# A nanobody against bacterial dihydrofolate reductase, substitution by substitution

The starting design is a 121-residue nanobody (VHH) that lays its CDR3 against bacterial dihydrofolate reductase. Nobody has measured binding here: all structures and outcomes come from a structure prediction model.

Target: MSHLKITLIVAAAENNVIGKDNQMPWHLPNDFKYFKKNTLEHSVIMGRKTFEAIGKALPDRRNIVISRNQDFHHPDVDTANSLQEAILYCRDEREVFVIGGANIYEQTLPFAHKVLLTRVHTTIEGDAVFPVLNPEEWALESEEKHFADDRHAFDYTFQIFNRK

Starting nanobody: QVQLVESGGRLVQTGGSLRLSCAASGDISRLDNMGWFRQAPGKEREFVAAISLSSGSAYYADSVAGRFTISRDNAKNTVALQMNSLKPEDTAIYYCAAVGKDSPPGYWDYWGQGTQVTVSS

Predicted structure:
């Protein structure tokens, strides 16, 4: 296998909530710009519920959707039956991004090299959570704090974690 | 900016059919996809179906695949959900939703007020 880097990219509240009712519980335009900047021209891997929540294929990226349903087809996505198959699709690439949901993050974390974590500075109820990053396995490389404004209801911090 | 108005929800018998309609108005040129969600009492809102306004490509939740058909009428700025072989489990408030071309991931921008569908046994 090539030296494929597997990177998780996620926005999570202080209590690690990432979603409620199949939607992201906040609207952060600058986080979307950050997400787009990092993922453009790369493959993105997601679960079927995340694809449903996004509502469209992300432009200028290879969209890989994990679904066990053999009849799932969408003209703008590649379908994989498992995380392992999705990663195999990307074997000749330098970096692939995993964009959710909670089950896919949990399955991927043991193999991941990097986490781009947007910490949203609030606590919120939700049914989807991001796994806790063990500080003995993960090191904070950098962080960039941003404050709430007329377009952002919450403070947020872009954090980069690398596997030790 | 964009308004979505659903119609067509009513009481039907198990095995029956029903057609929901959603009319979009306002700045609809910004829209990429439209779709339907539903929420049953005591349950979380769930995806039902979506359609691309440009290509007409449709996508369905597993629970409704083969029974429901989503369609668009771009001349009338409407999207319809044809629901066949209805089951009591399909009882819910059905919401029309739309997502814009520039919308963030995981965020449907516009929502209707909902229309009640009740399927009796």
């Amino acid at each position: 296998m090539s030296h494929l880097k597997i990177t998780l990219i996620v926005a999570a509240a202080e209590n690690n909530v990432i979603g409620k009712d199949n939607q992201m519980p906040w609207h952060l335009p600058n986080d979307f710009k950050y997400f787009k900047k990092n993922t453009l021209e790369h493959s993105v891997i997601m679960g079927r519920k995340t694809f449903e929540a996004i509502g469209k294929a992300l432009p200028d990226r290879r969209n890989i959707v994990i679904s066990r349903n053999q009849d799932f087809h969408h003209p703008d996505v590649d379908t994989a039956n498992s995380l392992q198959e999705a990663i195999l699709y990307c074997r000749d690439e330098r970096e692939v991004f995993v964009i959710g949901g909670a089950n896919i993050y949990e399955q991927t974390l043991p193999f991941a090299h990097k986490v781009l974590l947007t910490r949203v500075h609030t606590t919120i109820e939700g049914d989807a959570v991001f796994p806790v990053l063990n500080p003995e396995e993960w090191a904070l490389e950098s962080e960039e704090k941003h404050f709430a404004d007329d377009r952002h209801a919450f403070d947020y911090t872009f954090q980069i974690f690398n596997r030790k | 900016q964009v308004q979505l108005v659903e119609s067509g929800g009513r009481l039907v018998q198990t095995g029956g059919s029903l057609r929901l309609s959603c009319a979009a108005s306002g700045d609809i040129s910004r829209l990429d996809n439209m779709g339907w969600f539903r929420q049953a009492p005591g349950k979380e809102r769930e995806f039902v179906a979506a359609i691309s306004l440009s290509s007409g490509s449709a996508y369905y939740a597993d629970s409704v695949a083969g029974r429901f058909t989503i369609s668009r009428d771009n001349a009338k700025n409407t999207v319809a959900l044809q629901m066949n072989s209805l089951k009591p489990e399909d009882t819910a408030i059905y919401y029309c939703a739309a997502v814009g071309k520039d919308s963030p991931p995981g965020y449907w921008d516009y929502w209707g007020q909902g229309t009640q569908v009740t399927v009796s046994s």

Numbering runs sequentially along each chain, with no antibody scheme. Target residues are labelled as such, and all others belong to the binder.

In CDR3, P104 and P105 rest against target F32, while the backbones of G100 and K101 hydrogen-bond to target K56. CDR1 reaches target G55 and K56, and Y59 in CDR2 lies against target F51, E52 and H74. The framework also takes part, with D62 forming a salt bridge to target R48. Each step modifies the best design so far, which I call the template.

## CDR3 against target F32 and K56

Step 1 is P104F, and its predicted effect on binding is negative. The proline sits against target H27 and F32, whereas the phenylalanine variant cannot be placed reliably. An aromatic ring might seem a natural partner for those residues, but this one may fit poorly or cost the loop its shape.

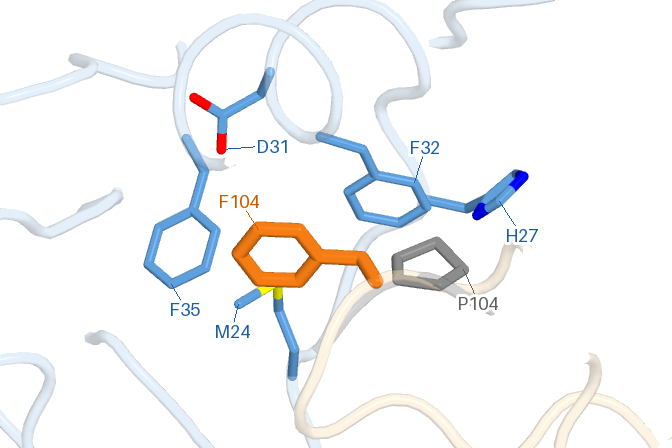
P104F near target H27, F32 and F35, with the old side chain in gray, the new one in orange and target residues in blue. Each close-up shows one of several predicted models, with close polar atoms joined by dashes; the text counts only contacts that most of the models share.

Step 2 is P105R, which the model suggests leaves affinity higher than before. The proline touches target F32, F35 and I54, and the arginine keeps only F32. Y107 picks up target M24, but hydrogen bonds from G106 to target M24 and from W108 to target A53 disappear. These contacts do not readily explain the gain. R105 goes into the template.

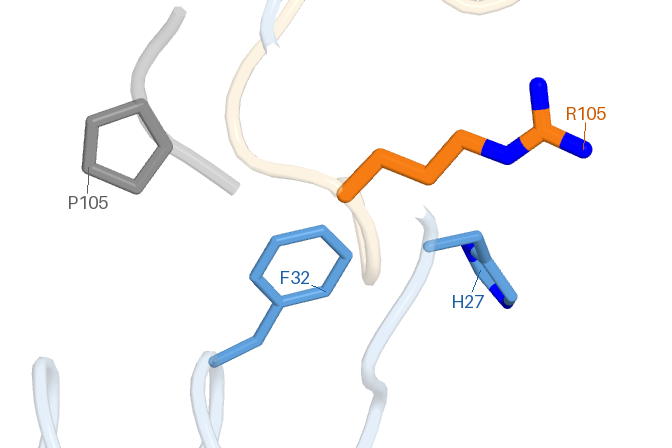
P105R beside target H27 and F32, with the old binder overlaid on the new pose.

Step 3 tries V99L, and the computed verdict is strongly detrimental. V99, near the start of CDR3, lies against target G55 and K56. With leucine the model finds no dependable binding mode. Close contact with a glycine means close contact with backbone, so there may be little room for a longer side chain.

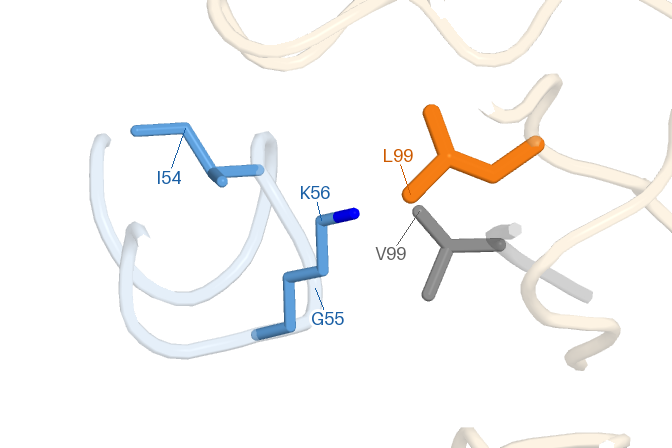
V99L next to target I54, G55 and K56.

## Across the three CDRs

Step 4 combines D32W, Y59L and D102E, after which predicted binding is greatly reduced. In the template, D32 in CDR1 and D102 in CDR3 only graze target K56, while Y59 covers target F51, E52 and F72. The variant trades an acid for a large ring and shrinks the CDR2 aromatic. Its placement is uncertain, and no single substitution can be blamed.

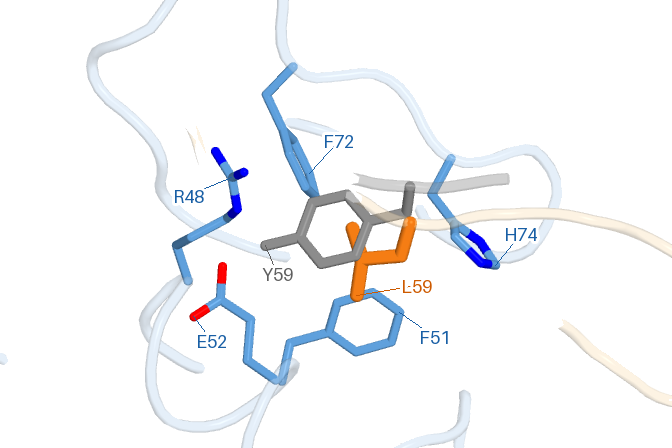
Y59L among target R48, F51, E52, F72 and H74.

Step 5 brings S57M, Y59Q and G106K, and their joint effect is predicted to be strongly negative. S57 in CDR2 touches target P75, and G106 in CDR3 brushes target I54. Both become much longer as Y59 loses its ring. Crowding or lost aromatic packing could be responsible, but there is no trustworthy pose to check.

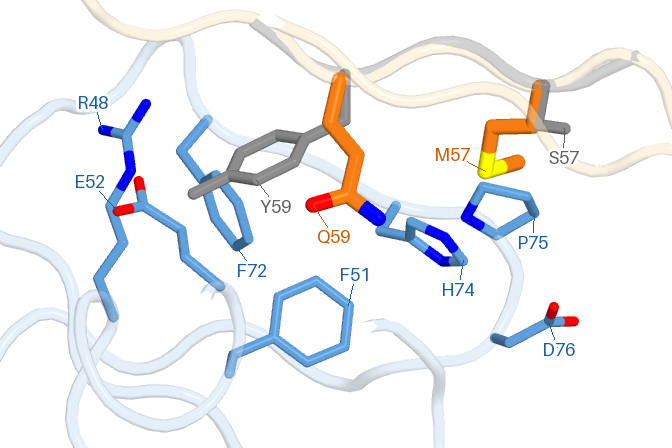
Y59Q and S57M near target F51, E52, H74 and P75, with the variant overlaid on the earlier design's pose.

Step 6 makes V99Y, R105L and G106L, which the model suggests leave affinity far lower. The original residues meet target G55 and K56, F32, and I54, respectively. A more hydrophobic CDR3 might seem to suit that surface, yet no convincing complex emerges. Added bulk at 99 and 106 and the missing arginine are all possible causes.

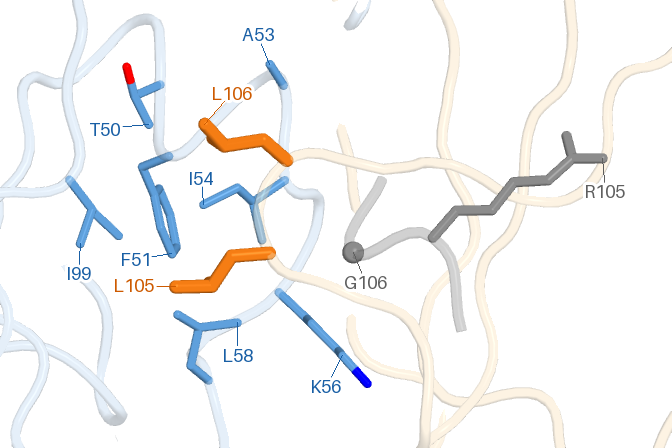
R105L and G106L near target A53, I54, K56 and L58, with the variant overlaid on the earlier design's pose.

Step 7 joins V99L, S103D and P104A, and the computed verdict is very detrimental. L99 keeps the valine's partners, and A104 rests on target F32. Where S103 only skimmed target K56, D103 reaches target K36 and forms a salt bridge with target R61. D32 also pairs with target K56.

However, the backbone hydrogen bonds from G100 and K101 to target K56 are lost, and R105 leaves target F32. New salt bridges apparently do not make up for that rearrangement.

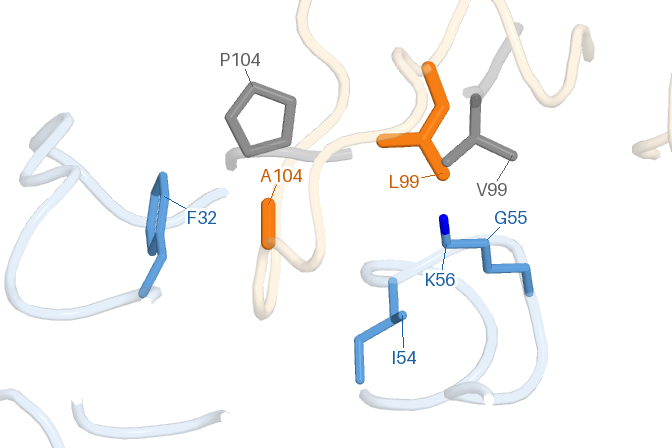
V99L and P104A with target F32, I54, G55 and K56.

Step 8 is N33D in CDR1, following which modelled binding is sharply reduced. N33 hydrogen-bonds to the backbone of target G55, and the aspartate variant has no reliable pose. Asparagine can donate a hydrogen bond to a backbone carbonyl and a carboxylate cannot, which would explain why such a small change matters.

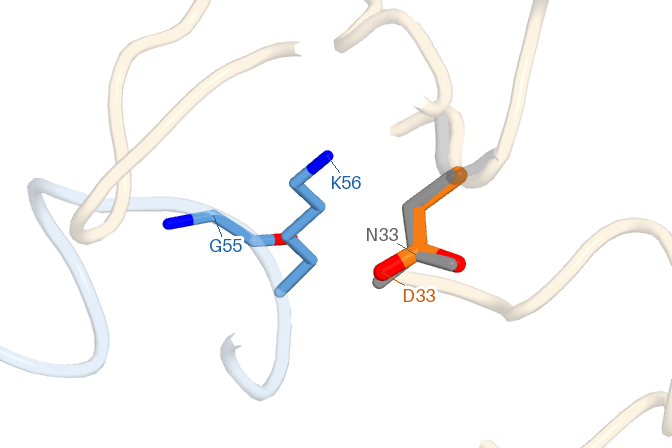
N33D beside target G55 and K56.

## The tip of CDR3 and the CDR2 contact

Step 9 is P104E, and its predicted effect on binding is strongly positive. In the template the proline makes only glancing contact with target F32. Glutamate lies along target F32, F35 and K36 and forms a salt bridge with target R61. D32 also pairs with target K56, and W108 regains its hydrogen bond to the backbone of target A53.

Glutamate probably suits this site because its methylenes can lie on the rings while its charge reaches the basic residues beyond, which phenylalanine cannot offer. E104 joins the template.

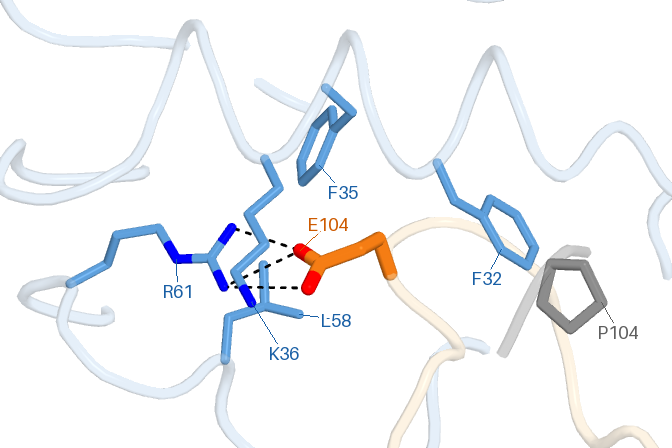
P104E with target F32, F35, K36 and R61, the old binder overlaid on the new pose.

Step 10 combines Y59W, G100A and G106P, which the model suggests raise affinity. W59 keeps the tyrosine's contacts with target F51 and H74 and adds target G55. A100 preserves the backbone hydrogen bond to target K56. P106 settles onto target A53 and I54, which glycine only brushed, and restores the backbone hydrogen bond to target M24. Framework E44 also moves away from the like-charged target D21.

Replacing two glycines may stiffen CDR3 in a useful shape, though the credit cannot be divided. All three substitutions are carried forward.

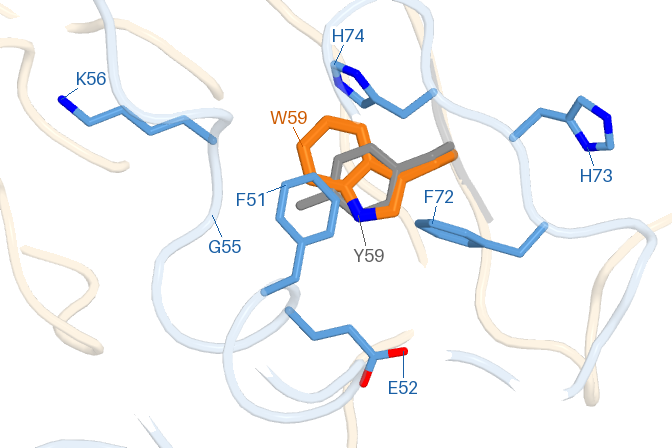
Y59W against target F51, G55 and H74.

Step 11 tests R105Y, and the computed verdict is detrimental. By now R105 lies against target M24, F32 and F35 and has a salt bridge to target D31. Tyrosine instead touches target H27, P29 and F32, with a backbone hydrogen bond to target K56. The D31 pairing is gone, and D32 loses target K56. The ring's new contacts seem a poor exchange for those charge pairs.

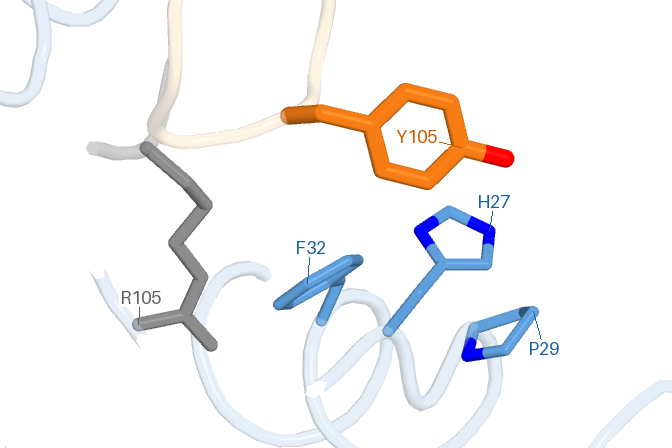
R105Y near target H27, P29 and F32, with the old binder overlaid on the new pose.

Step 12 is R105D, following which predicted binding drops steeply. Aspartate gives up the arginine's packing and salt bridge for a hydrogen bond to target H27. D32 again loses target K56, and E44 returns toward target D21. A short acid looks mismatched in both reach and charge for a site containing target D31.

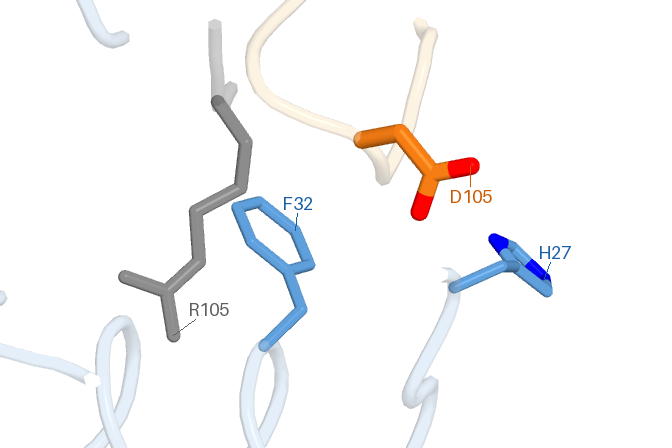
R105D near target H27 and F32, with the old binder overlaid on the new pose.

Step 13 makes D102N, S103F and R105I, with a strongly negative predicted effect. N102 lacks even the aspartate's faint contacts. F103 swaps a backbone hydrogen bond to target K56 for packing against target F32, I54, K56 and L58, while I105 touches only target H27. Neither R105's bridge to target D31 nor E104's to target R61 survives, which plausibly outweighs the added hydrophobic contact.

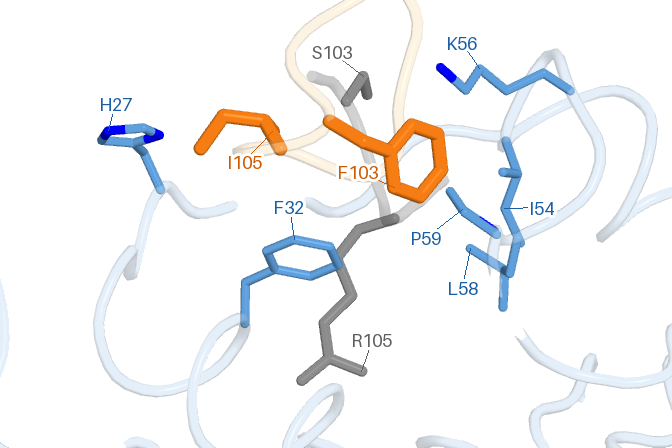
R105I and S103F near target H27, F32, I54, K56 and L58, with the old binder overlaid on the new pose.

Step 14 combines S57P, P106G and Y107D, and the model suggests they leave affinity much lower. P57 still touches target P75, but G106 loses the proline's snug fit and its hydrogen bond to target M24. Y107 had covered target Q23, W26, H27 and F32 and bonded to the backbone of target A53. D107 has only a backbone hydrogen bond to target I54. E104 gains a salt bridge to target K36, but D32 loses target K56. I suspect the lost CDR3 packing, though neither substitution there is isolated.

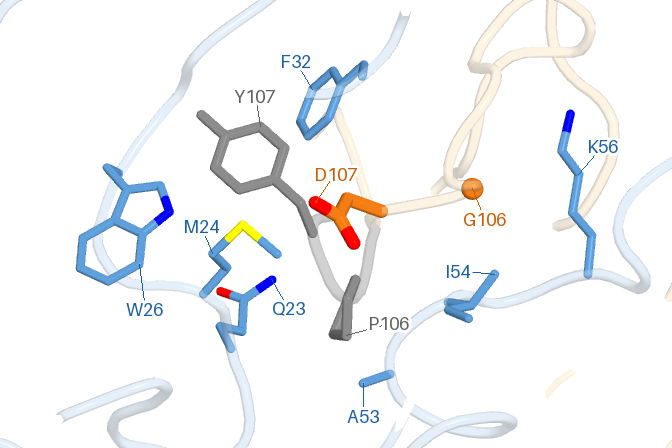
Y107D and P106G among target Q23, M24, W26, F32, A53 and I54.

## The rim around target F51 and K56

Step 15 is W59L, and the computed verdict is essentially inconsequential. Leucine keeps target F51 and exchanges target G55 and H74 for target E52 and F72. This patch seems to accept either hydrophobic side chain, so the gain in step 10 may not depend on tryptophan. The template keeps W59.

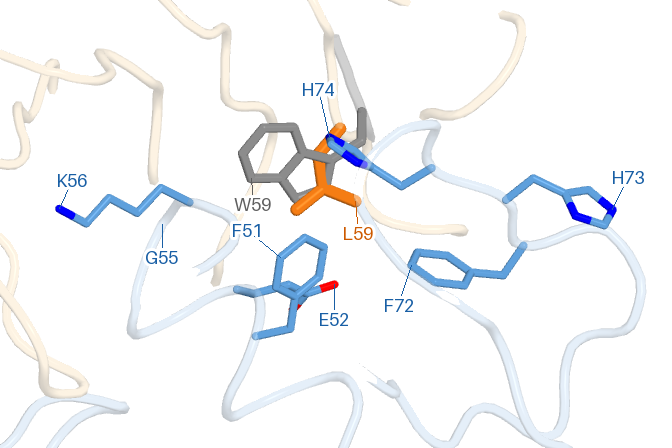
W59L near target F51, E52, G55, F72 and H74.

Step 16 is D32E, after which expected binding is greatly reduced. Glutamate still touches target K56 but loses the salt bridge and comes close to the like-charged target D76. E104 also slips off target F32 and F35, and W59 off target G55. The extra methylene appears to misplace the charge and unsettle the wider interface.

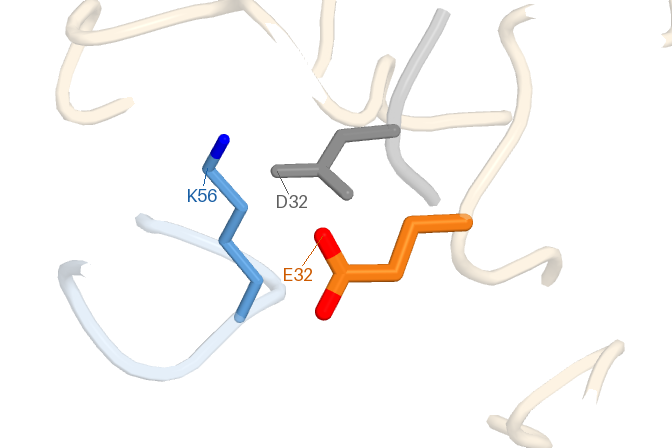
D32E beside target K56.

Step 17 is D102E, and its predicted effect is about neutral. Both acids have only marginal contact with target F32 and K56, so the extra length probably has little to disturb. Together with step 15, this points to D32W as the likeliest problem in step 4, although that template was different. D102 stays.

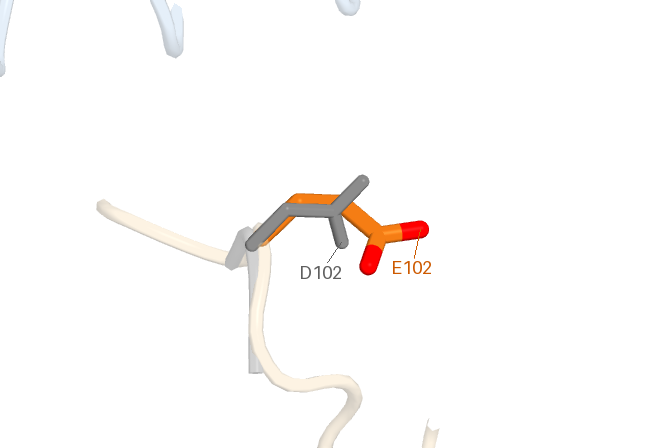
D102E, with no target residue close enough to be drawn.

Step 18 is N33S, which the model suggests leaves affinity about where it was. Serine keeps the hydrogen bond to the backbone of target G55, consistent with a need for a donor that aspartate could not meet. D32 loses its salt bridge to target K56 at little apparent cost, so that loss alone is unlikely to explain step 16. The template retains N33.

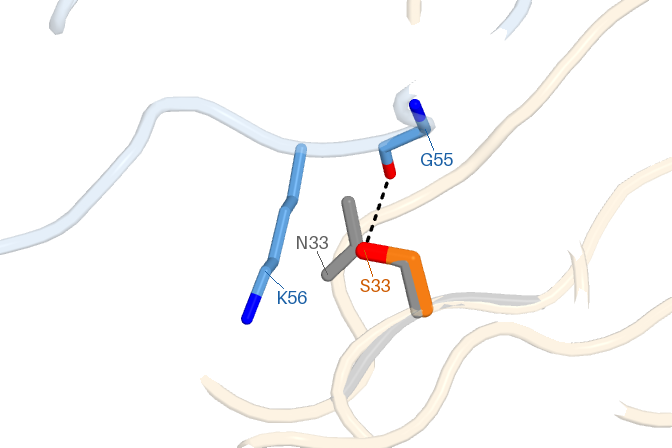
N33S beside target G55 and K56.

## The interface as a whole

The best design is the template from step 10, carrying Y59W, G100A, P104E, P105R and G106P. Its interface is modelled with confidence, and it is predicted to bind far better than the start.

Final nanobody: QVQLVESGGRLVQTGGSLRLSCAASGDISRLDNMGWFRQAPGKEREFVAAISLSSGSAWYADSVAGRFTISRDNAKNTVALQMNSLKPEDTAIYYCAAVAKDSERPYWDYWGQGTQVTVSS

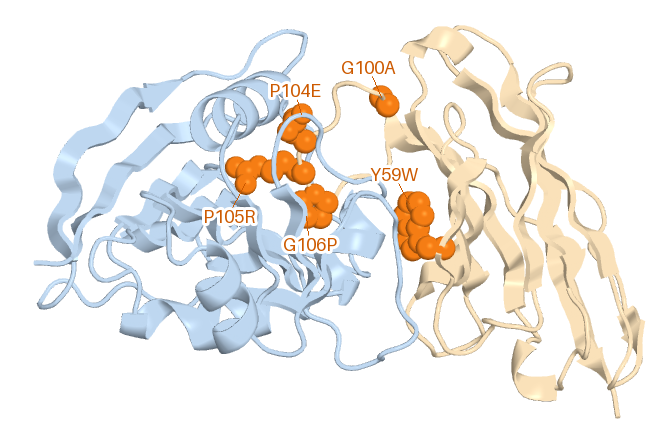
The final complex, with the target in pale blue, the binder in pale orange and side chains that differ from the start as orange spheres.

The predictions favor long, charged side chains at the tip of CDR3, able both to lie against target F32 and F35 and to reach an opposite charge. That means glutamate at 104 for target R61 and arginine at 105 for target D31. The favored design supports them with proline at 106, tyrosine at 107 and a loop backbone that hydrogen-bonds to target M24 and K56, though these were not tested singly.

Around the rim, the predictions favor valine at 99, aspartate at 32 and a neutral hydrogen-bond donor such as asparagine or serine at 33. Position 59 accepts tryptophan or leucine against target F51, and 102 accepts either acid. They argue against a larger residue at 99 or 32, an acid at 33 or 105, and phenylalanine at 104 or tyrosine at 105, and against adding hydrophobic bulk at the expense of the charge pairs at the loop's tip.